Mutating a nanobody against a DUF5397 family protein

The target is a DUF5397 family protein from Acidithiobacillus, or possibly one domain of it: MPPLLENVLYNHEIRRVPMQPHIAGFPHPELIGTFRQFGPFGIPYQILKEGHDTVKGWTVEIEVPQTGERLEYPLKDALDDPEAR

The starting nanobody and first template, numbered sequentially along its chain, was: QVQLQESGGGLVQAGESLRLSCAASGGTSSILLMGWFRQAPGKEREFVASIRWDDGKTYAMDFVKGRFTISRDNSKNTLYLQMNSLKPEDTAVYYCAALDSSRGRPSPLTFPYWGQGTQVTVSS

Co-folded model of the target and the binder:
Amino acid sequence: MPPLLENVLYNHEIRRVPMQPHIAGFPHPELIGTFRQFGPFGIPYQILKEGHDTVKGWTVEIEVPQTGERLEYPLKDALDDPEAR
Amino acid sequence: QVQLQESGGGLVQAGESLRLSCAASGGTSSILLMGWFRQAPGKEREFVASIRWDDGKTYAMDFVKGRFTISRDNSKNTLYLQMNSLKPEDTAVYYCAALDSSRGRPSPLTFPYWGQGTQVTVSS
């Protein structure tokens, strides 16, 4: 007798790992739009939006106005960088 | 090695103007970016404005837009900061800074060369 189709479909659905329902949002939304500088001797950058939650922590997407360069940057480094106005 | 010397600081009344100069010498043919920072008593040093040395593209912080103008004279390797409508809150030591091509990433994001600073004092 062939195996039941329900067992095949059930096993396939069970193998899907659901997204964690409690993934925390970006922890510092107040930083979006603000300016900081790369340490005490660096040029300014603007925090444009949240980046990604990685194994090394959250990132932000920044823009360097002087160069037009956009990159992902560690949130922990942005928090340590001086504010710019 | 790039060497920087600021001049043009002094004591002025609120609403007056000053022009700062920064003479660059040494390996000046490799300069990529120059800028001005300032540091008021008891505060951290803050970026004011910068200019790309090859094409003259400028960037300035919002707190000085409309009042300060950064410029350069490549024939004299000199950076300028024209400061108009000065306020007491502009009182600080102003520093010239430079970045040359000998630096890689992240060096284009920070300034390795600095002048000794020039004092600007604005009284009401």
């Amino acid at each position: 007798m062939p195996p039941l189709l329900e067992n095949v479909l059930y096993n396939h659905e069970i193998r899907r790992v659901p997204m964690q329902p409690h993934i925390a949002g970006f922890p510092h939304p107040e930083l979006i739009g603000t300016f900081r500088q790369f340490g005490p001797f660096g040029i300014p950058y603007q925090i444009l939006k949240e980046g990604h939650d990685t194994v090394k922590g959250w990132t932000v997407e920044i823009e360097v106005p002087q160069t037009g360069e956009r990159l992902e940057y560690p949130l922990k480094d942005a928090l340590d960088d001086p504010e710019a106005r | 090695q790039v060497q920087l010397q600021e001049s043009g600081g002094g004591l002025v009344q609120a609403g007056e103007s000053l022009r700062l100069s920064c003479a660059a010498s040494g390996g000046t043919s490799s300069i990529l970016l120059m800028g001005w920072f300032r540091q008021a008593p008891g505060k951290e040093r803050e970026f004011v404005a910068s200019i790309r040395w090859d094409d003259g593209k400028t960037y300035a912080m919002d707190f000085v837009k409309g009042r300060f103008t950064i410029s350069r004279d490549n024939s004299k390797n000199t950076l300028y900061l024209q400061m108009n409508s000065l306020k007491p809150e502009d009182t600080a030591v102003y520093y010239c800074a430079a970045l040359d091509s000998s630096r890689g990433r992240p060096s284009p994001l920070t300034f390795p060369y600095w002048g000794q600073g020039t004092q600007v004092t604005v009284s009401s």

Every structure and binding outcome described here was predicted by computation, and none was measured.

For the mutant with Tyr59 to Lys and Phe111 to Trp, binding to the target probably deteriorated sharply. In the template, Tyr59 of CDR2 lay against target Pro44, Pro65 and Gln66, while Phe111 of CDR3 rested on target Ile43 and made a main-chain hydrogen bond with target Phe41. The mutant could not be placed reliably on the target. Lysine may have been a poor partner for prolines, or tryptophan too bulky.

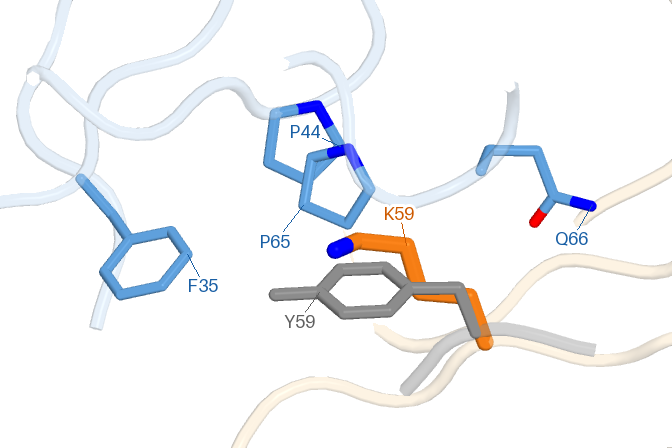
Tyr59 to Lys laid onto the template's pose, with the old side chain gray, the new one orange, and target Phe35, Pro44, Pro65 and Gln66 blue. Here and below, any dashes link polar atoms that lie close in one sampled model; the text follows the consensus of the predictions, so the two can differ.

Per the model, Leu33 to Gln with Arg105 to Met probably impaired recognition of the target severely. Leu33 of CDR1 had leaned on target Gln66, and Arg105 of CDR3 had formed a salt bridge with target Glu69. No dependable complex emerged, but methionine cannot supply that charge and glutamine is much more polar than leucine.

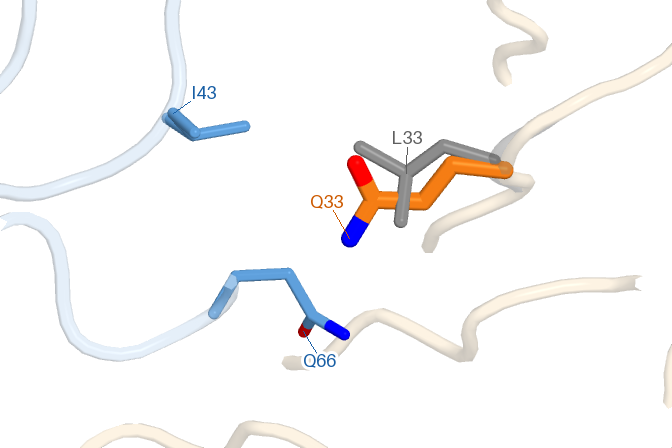
Leu33 to Gln on the template's pose, with target Ile43 and Gln66.

The predicted effect of Tyr59 to Asn and Arg105 to Ser on binding, judged against the template, was a large reduction. The pose was uncertain. Short polar side chains had replaced both the ring over the target's prolines and the charge facing its Glu69, and either loss could have been responsible.

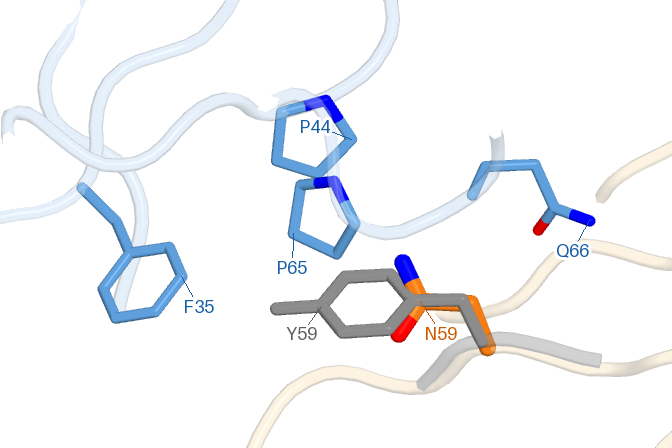
Tyr59 to Asn on the template's pose, with target Phe35, Pro44, Pro65 and Gln66.

Ser50 to Phe with Phe111 to Tyr was expected to weaken binding greatly. Ser50 of CDR2 had hydrogen-bonded to target Gln66, which a phenylalanine side chain cannot do, and tyrosine added a hydroxyl to the ring beside nonpolar target Ile43. Without a trustworthy pose, crowding at position 50 remained only a plausible explanation.

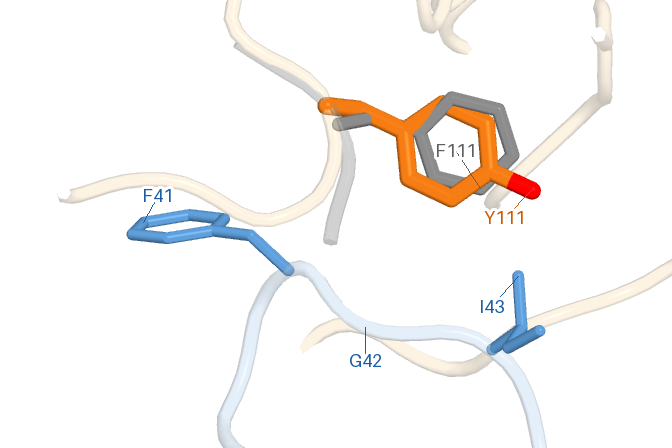
Phe111 to Tyr on the template's pose, with target Phe41, Gly42 and Ile43.

For the Ser50 to Ile and Phe111 to Gln mutant, binding probably fell steeply. The model found no convincing arrangement of the chains. This pair removed the hydroxyl that met target Gln66 and the aromatic surface that covered target Ile43, so each site plausibly received the wrong polarity.

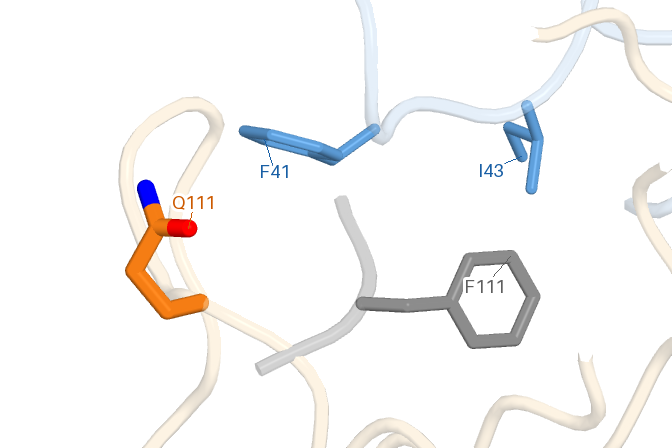
Phe111 to Gln on the template's pose, with target Phe41 and Ile43.

According to the model, Tyr59 to Arg with Arg105 to Ser probably damaged recognition badly. The nanobody adopted a different pose. Arg59 lay away from the target's prolines, against its Gly68 and Glu69, and hydrogen-bonded to the backbone of its Thr67. Ser105 had no salt bridge and only grazed target Phe41. These new contacts apparently did not make up for the old ones.

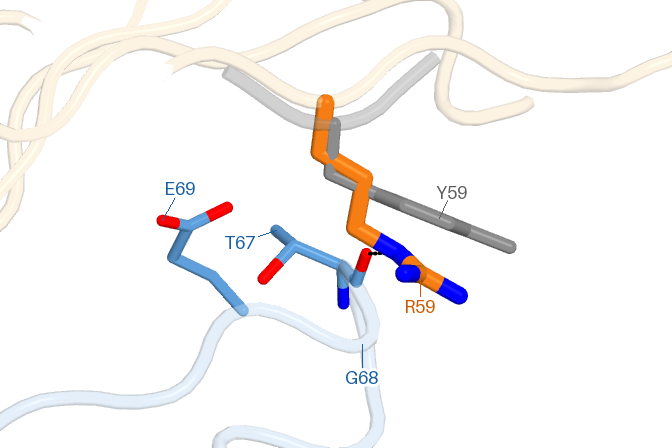
Tyr59 to Arg, with the earlier binder laid onto the mutant's pose, near target Thr67, Gly68 and Glu69.

The computed effect of Ile51 to Leu and Tyr59 to Phe on binding was an improvement, and this mutant became the template. Phe59 still covered target Pro44, Pro65 and Gln66 and now reached target Phe35 too. Its backbone hydrogen bond to Gln66 was gone, and the nanobody's Arg52 drew back from that residue. Leu51, like isoleucine before it, only brushed Gln66. A ring without a hydroxyl may suit this largely nonpolar patch, though neither mutation was tested alone.

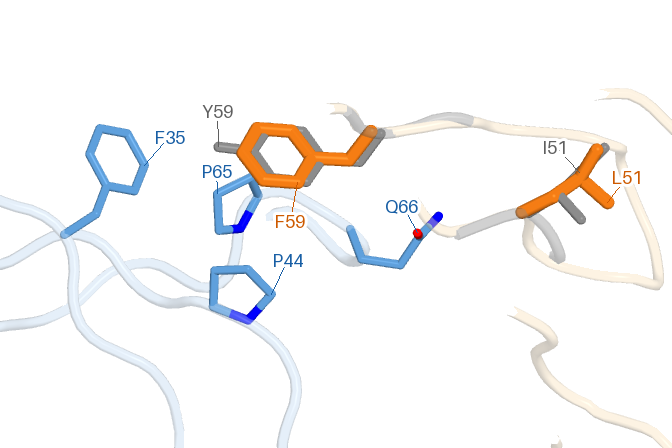
Tyr59 to Phe and Ile51 to Leu, with target Phe35, Pro44, Pro65 and Gln66.

Leu33 to Met with Ser50 to Gly was expected to reduce binding drastically. Both original residues had contacted target Gln66, and the mutant had no well-defined pose. Glycine removed the hydrogen-bonding side chain and methionine added flexibility, so both may have loosened the hold on that glutamine.

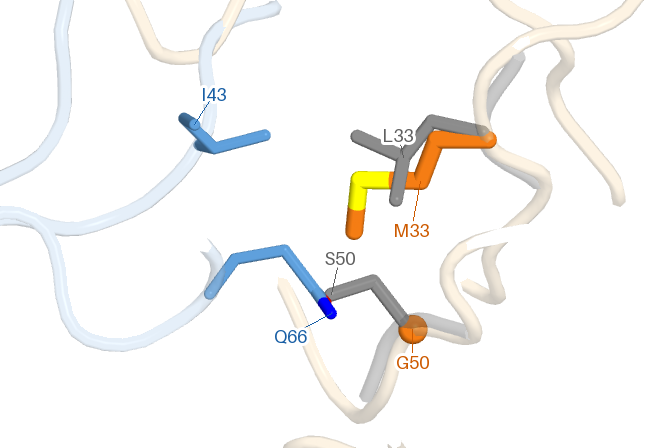
Leu33 to Met and Ser50 to Gly on the template's pose, with target Ile43 and Gln66.

For the mutant carrying Arg52 to Trp and Phe59 to Leu, binding probably worsened greatly. Trp52 pressed against target Gln66 and Thr67, which arginine had only skimmed, and hydrogen-bonded to the Gln66 backbone. Leu59 kept the target's prolines and Gln66 but missed its Phe35. Elsewhere, the nanobody's Lys57 lost its backbone bond to Gln66, its Arg45 traded contact with target Phe41 for a backbone bond to target Gln37, and its Glu44 met target Pro82. Local gains seem to have come at a cost to the wider fit.

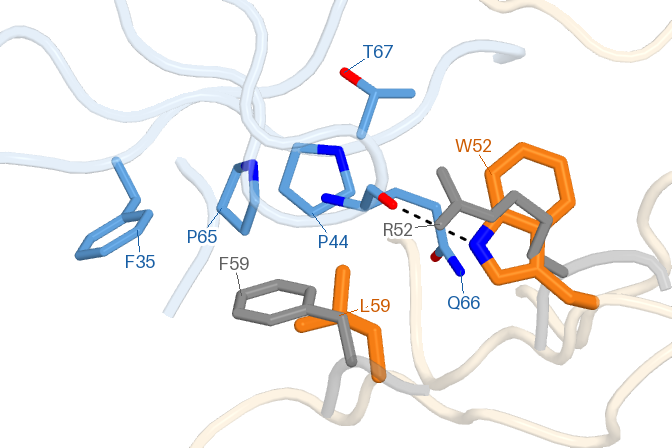
Phe59 to Leu and Arg52 to Trp, with target Phe35, Pro44, Pro65, Gln66 and Thr67.

Per the model, Leu109 to Asn with Thr110 to Ile probably enhanced recognition, and both CDR3 mutations entered the template. Asn109 preserved leucine's contacts with target Phe38 and Ile43, including the main-chain hydrogen bond to Ile43. Thr110 had touched target Phe41 and Gly42, whereas Ile110 touched only Phe41. Isoleucine may be the better partner for that ring, but the contacts did not clearly explain the gain.

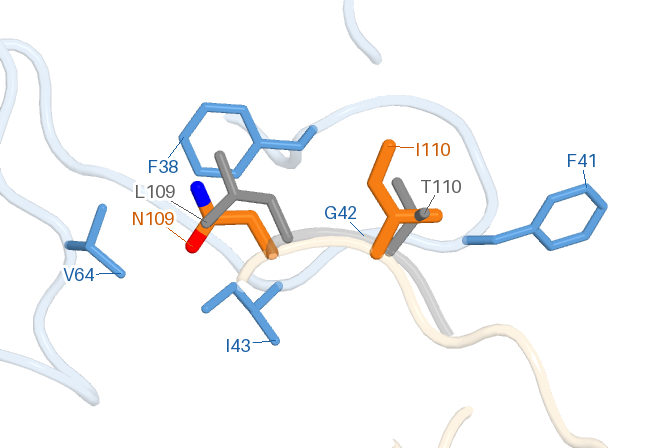
Leu109 to Asn and Thr110 to Ile, with target Phe38, Phe41, Gly42, Ile43 and Val64.

Judged against this template, the predicted effect of Leu33 to Ile and Pro108 to Lys was an improvement in binding, and both were carried forward. Ile33 kept target Gln66 and also reached target Ile43. Pro108 had scarcely met Ile43, while Lys108 formed a salt bridge with target Glu69. The nanobody's Leu51 gained a backbone hydrogen bond to Gln66 and its Phe111 settled against target Gly42, although its Phe47 lost touch with Ile43. Added nonpolar contact and charge pairing could each have helped.

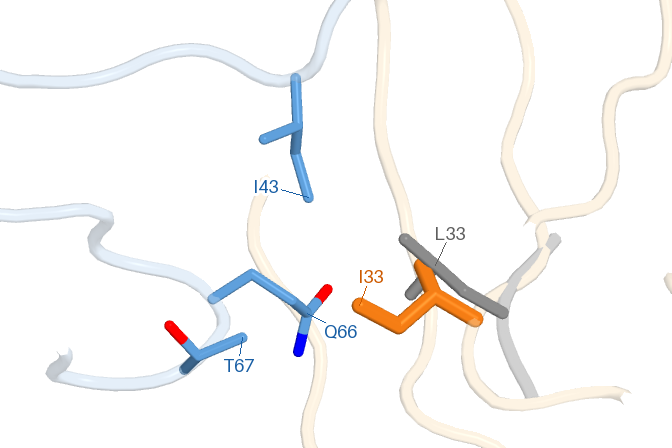
Leu33 to Ile, with target Ile43, Gln66 and Thr67.

Ile33 to Ser with Phe59 to Tyr was expected to weaken binding substantially. No reliable pose was obtained. Tyrosine had been compatible with the starting complex, so suspicion fell more on serine, which is probably too small to span target Ile43 and Gln66.

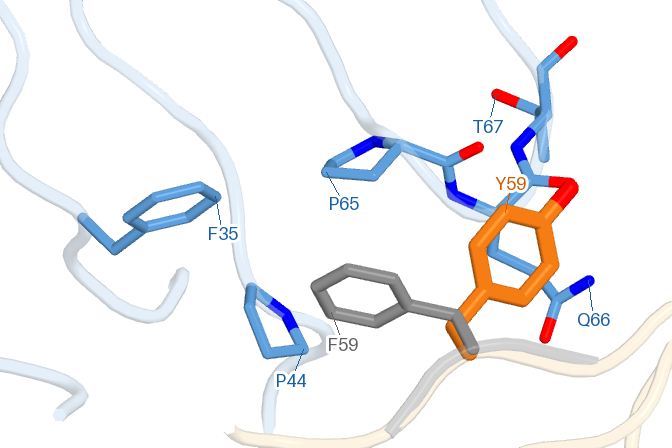
Phe59 to Tyr on the template's pose, with target Phe35, Pro44, Pro65, Gln66 and Thr67.

For the Phe59 to Val and Phe111 to Glu mutant, binding probably declined severely. Its position on the target was unresolved. Valine is likely too short to cover target Phe35 and the prolines, and glutamate would put a charge where a ring had lain against target Gly42 and Ile43.

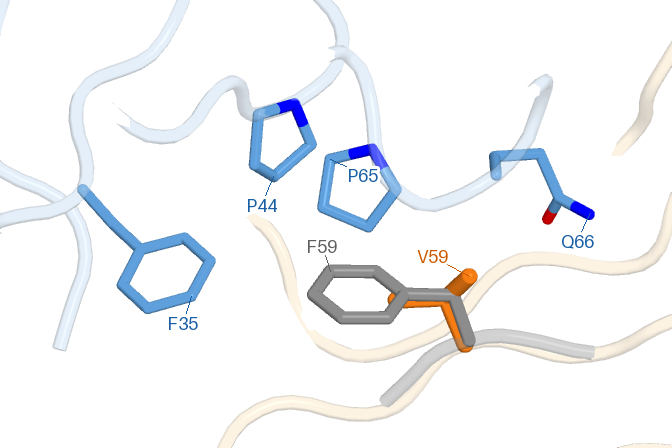
Phe59 to Val on the template's pose, with target Phe35, Pro44, Pro65 and Gln66.

In the model, Ile33 to Ser with Leu51 to Ser probably impaired recognition heavily. No credible complex formed. Ile33's nonpolar contact with target Ile43 was presumably lost. Leu51 had bonded to target Gln66 through its backbone, which serine also has, so any harm there may have been indirect, through weaker support for CDR2.

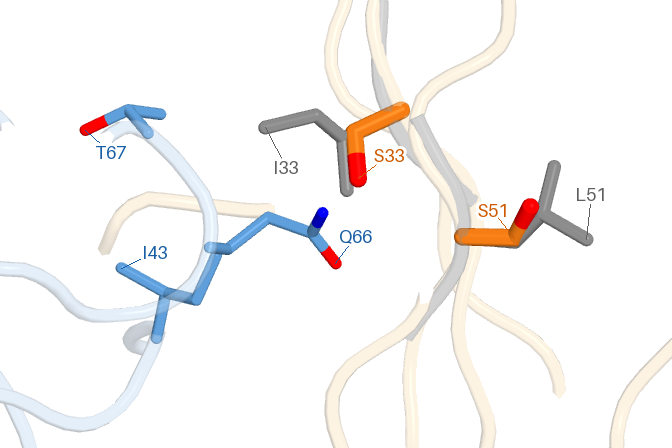
Ile33 to Ser and Leu51 to Ser on the template's pose, with target Ile43, Gln66 and Thr67.

The modelled effect of Ser50 to Leu and Lys57 to Asn on binding was a large reduction. Besides its backbone bond to target Gln66, Lys57 had hydrogen-bonded to the backbone of target Pro65. The mutant's pose was unreliable, but asparagine may have been too short to do the same, and leucine lacked Ser50's hydroxyl for Gln66.

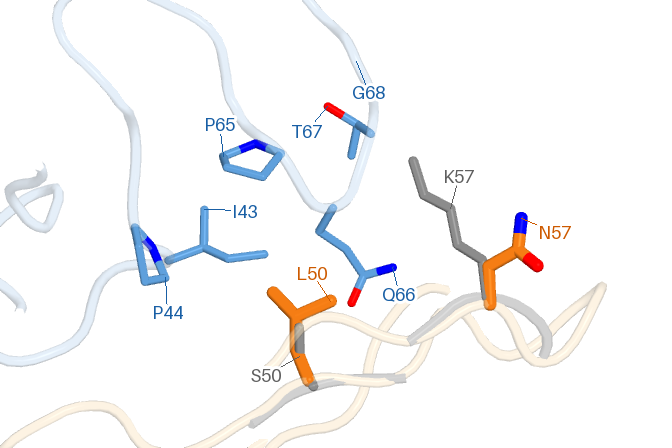
Lys57 to Asn and Ser50 to Leu on the template's pose, with target Ile43, Pro44, Pro65, Gln66, Thr67 and Gly68.

Arg52 to Tyr with Thr58 to Asp was expected to diminish binding greatly. Both CDR2 residues had been peripheral, with Arg52 just reaching target Gln66 and Thr67, and Thr58 just reaching Gln66. Such light contacts did not explain why the model could no longer place the nanobody with confidence.

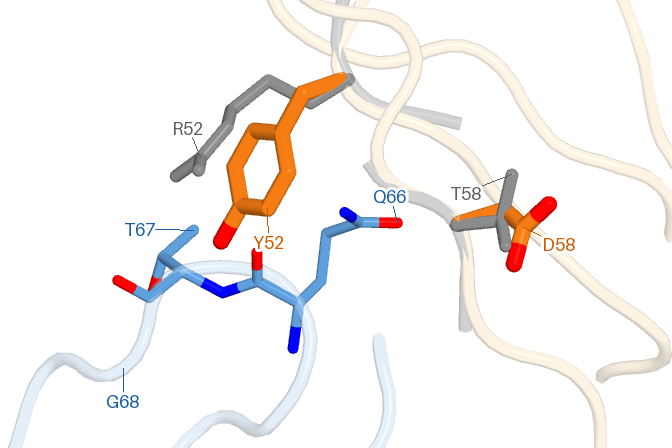
Arg52 to Tyr and Thr58 to Asp on the template's pose, with target Gln66, Thr67 and Gly68.

For the mutant with Leu51 to Ile and Ile110 to Phe, binding probably deteriorated. Ile51 retained the backbone hydrogen bond to target Gln66. Ile110 had sat firmly against target Phe41, whereas Phe110 made only glancing contact with target Phe38, Phe41 and Gly42. The larger ring may have fitted less well, though a cost from Ile51 could not be excluded.

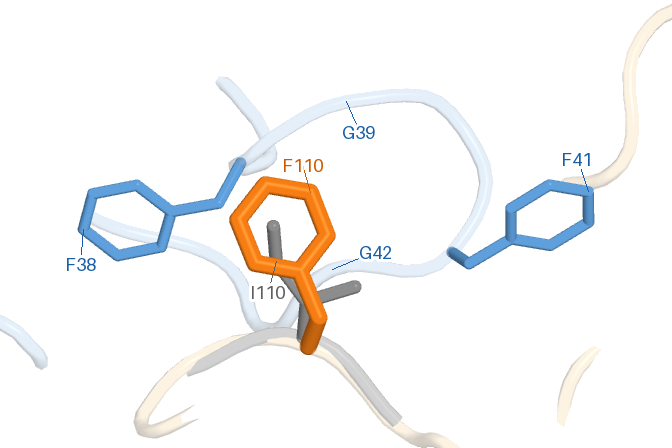
Ile110 to Phe, with target Phe38, Gly39, Phe41 and Gly42.

Per the model, Ile33 to Trp with Leu51 to Phe probably disrupted recognition severely. The pose was indeterminate. Large rings had replaced the residue lying against target Ile43 and Gln66 and the residue whose backbone bonded to Gln66, and they may have overcrowded the site.

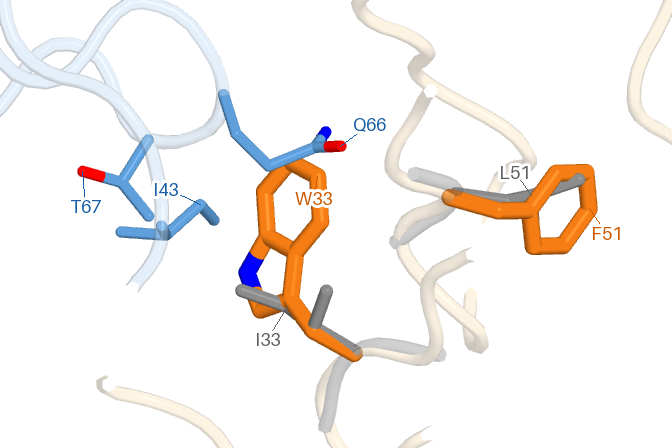
Ile33 to Trp and Leu51 to Phe on the template's pose, with target Ile43, Gln66 and Thr67.

The predicted effect of Ser50 to His and Thr58 to Val on binding, relative to the template, was a steep drop. No pose could be trusted. Valine is close in size to Thr58, which had hardly contacted target Gln66, so histidine seemed the likelier cause. It can form hydrogen bonds, but perhaps not in the space that serine occupied.

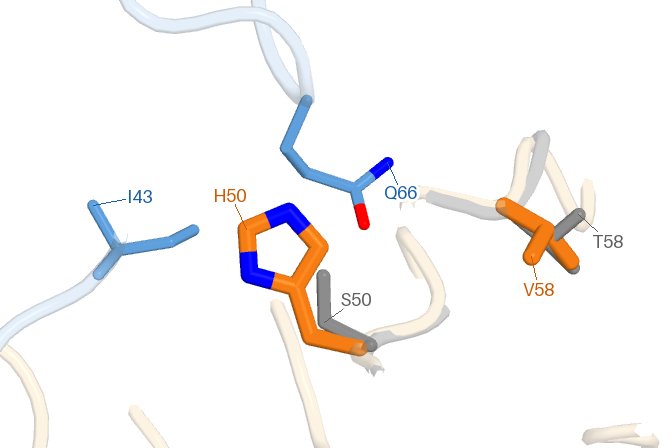
Ser50 to His and Thr58 to Val on the template's pose, with target Ile43 and Gln66.

The best design combined Leu33 to Ile, Ile51 to Leu, Tyr59 to Phe, Pro108 to Lys, Leu109 to Asn and Thr110 to Ile. It had a confidently modelled interface and was predicted to bind far better than the starting nanobody.

Its sequence was: QVQLQESGGGLVQAGESLRLSCAASGGTSSILIMGWFRQAPGKEREFVASLRWDDGKTFAMDFVKGRFTISRDNSKNTLYLQMNSLKPEDTAVYYCAALDSSRGRPSKNIFPYWGQGTQVTVSS

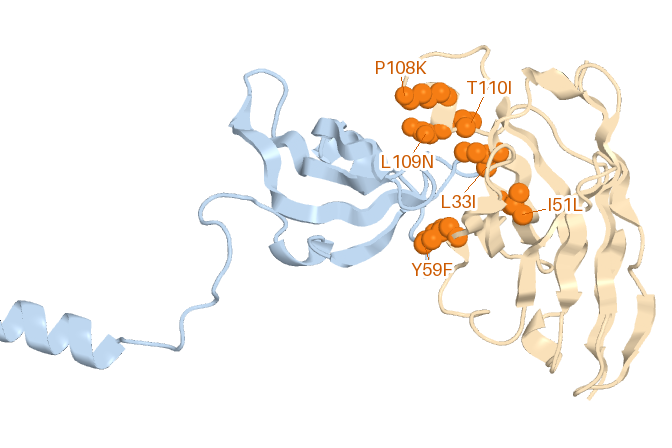
The whole final complex, with the target pale blue, the nanobody pale orange and the side chains that differ from the start as orange spheres.

Because the mutations came in pairs, the preferences at individual positions are inferences. The predictions favor nonpolar cover for the target's loop from Phe38 to Ile43. Target Phe41 was surrounded by the nanobody's Ile110, Phe37, Arg45 and Trp114, and main-chain hydrogen bonds from Asn109 and Phe111 secured the loop. Phenylalanine is favored at nanobody position 111 and isoleucine at 110, while 109 accepted a polar side chain.

Around target Gln66, the predictions favor a small hydroxyl at nanobody position 50, medium aliphatic residues at 33 and 51, and Lys57 retained. The neighboring patch of target Phe35, Pro44 and Pro65 appears to want an aromatic ring at position 59, preferably phenylalanine. Target Glu69 is best met by positive charge, from Arg105 and Lys108. The untested framework contacts of Phe47, Met61, Phe63 and Glu46, whose salt bridge was with target Arg85, are reasonable to keep.

The predictions disfavor replacing the nanobody's Ser50, Phe111 or Arg105, putting a nonaromatic residue at 59 or a polar one at 33, and adding bulky rings at 33, 51, 52 or 110. Every mutant with one of those changes was predicted to bind worse than its template.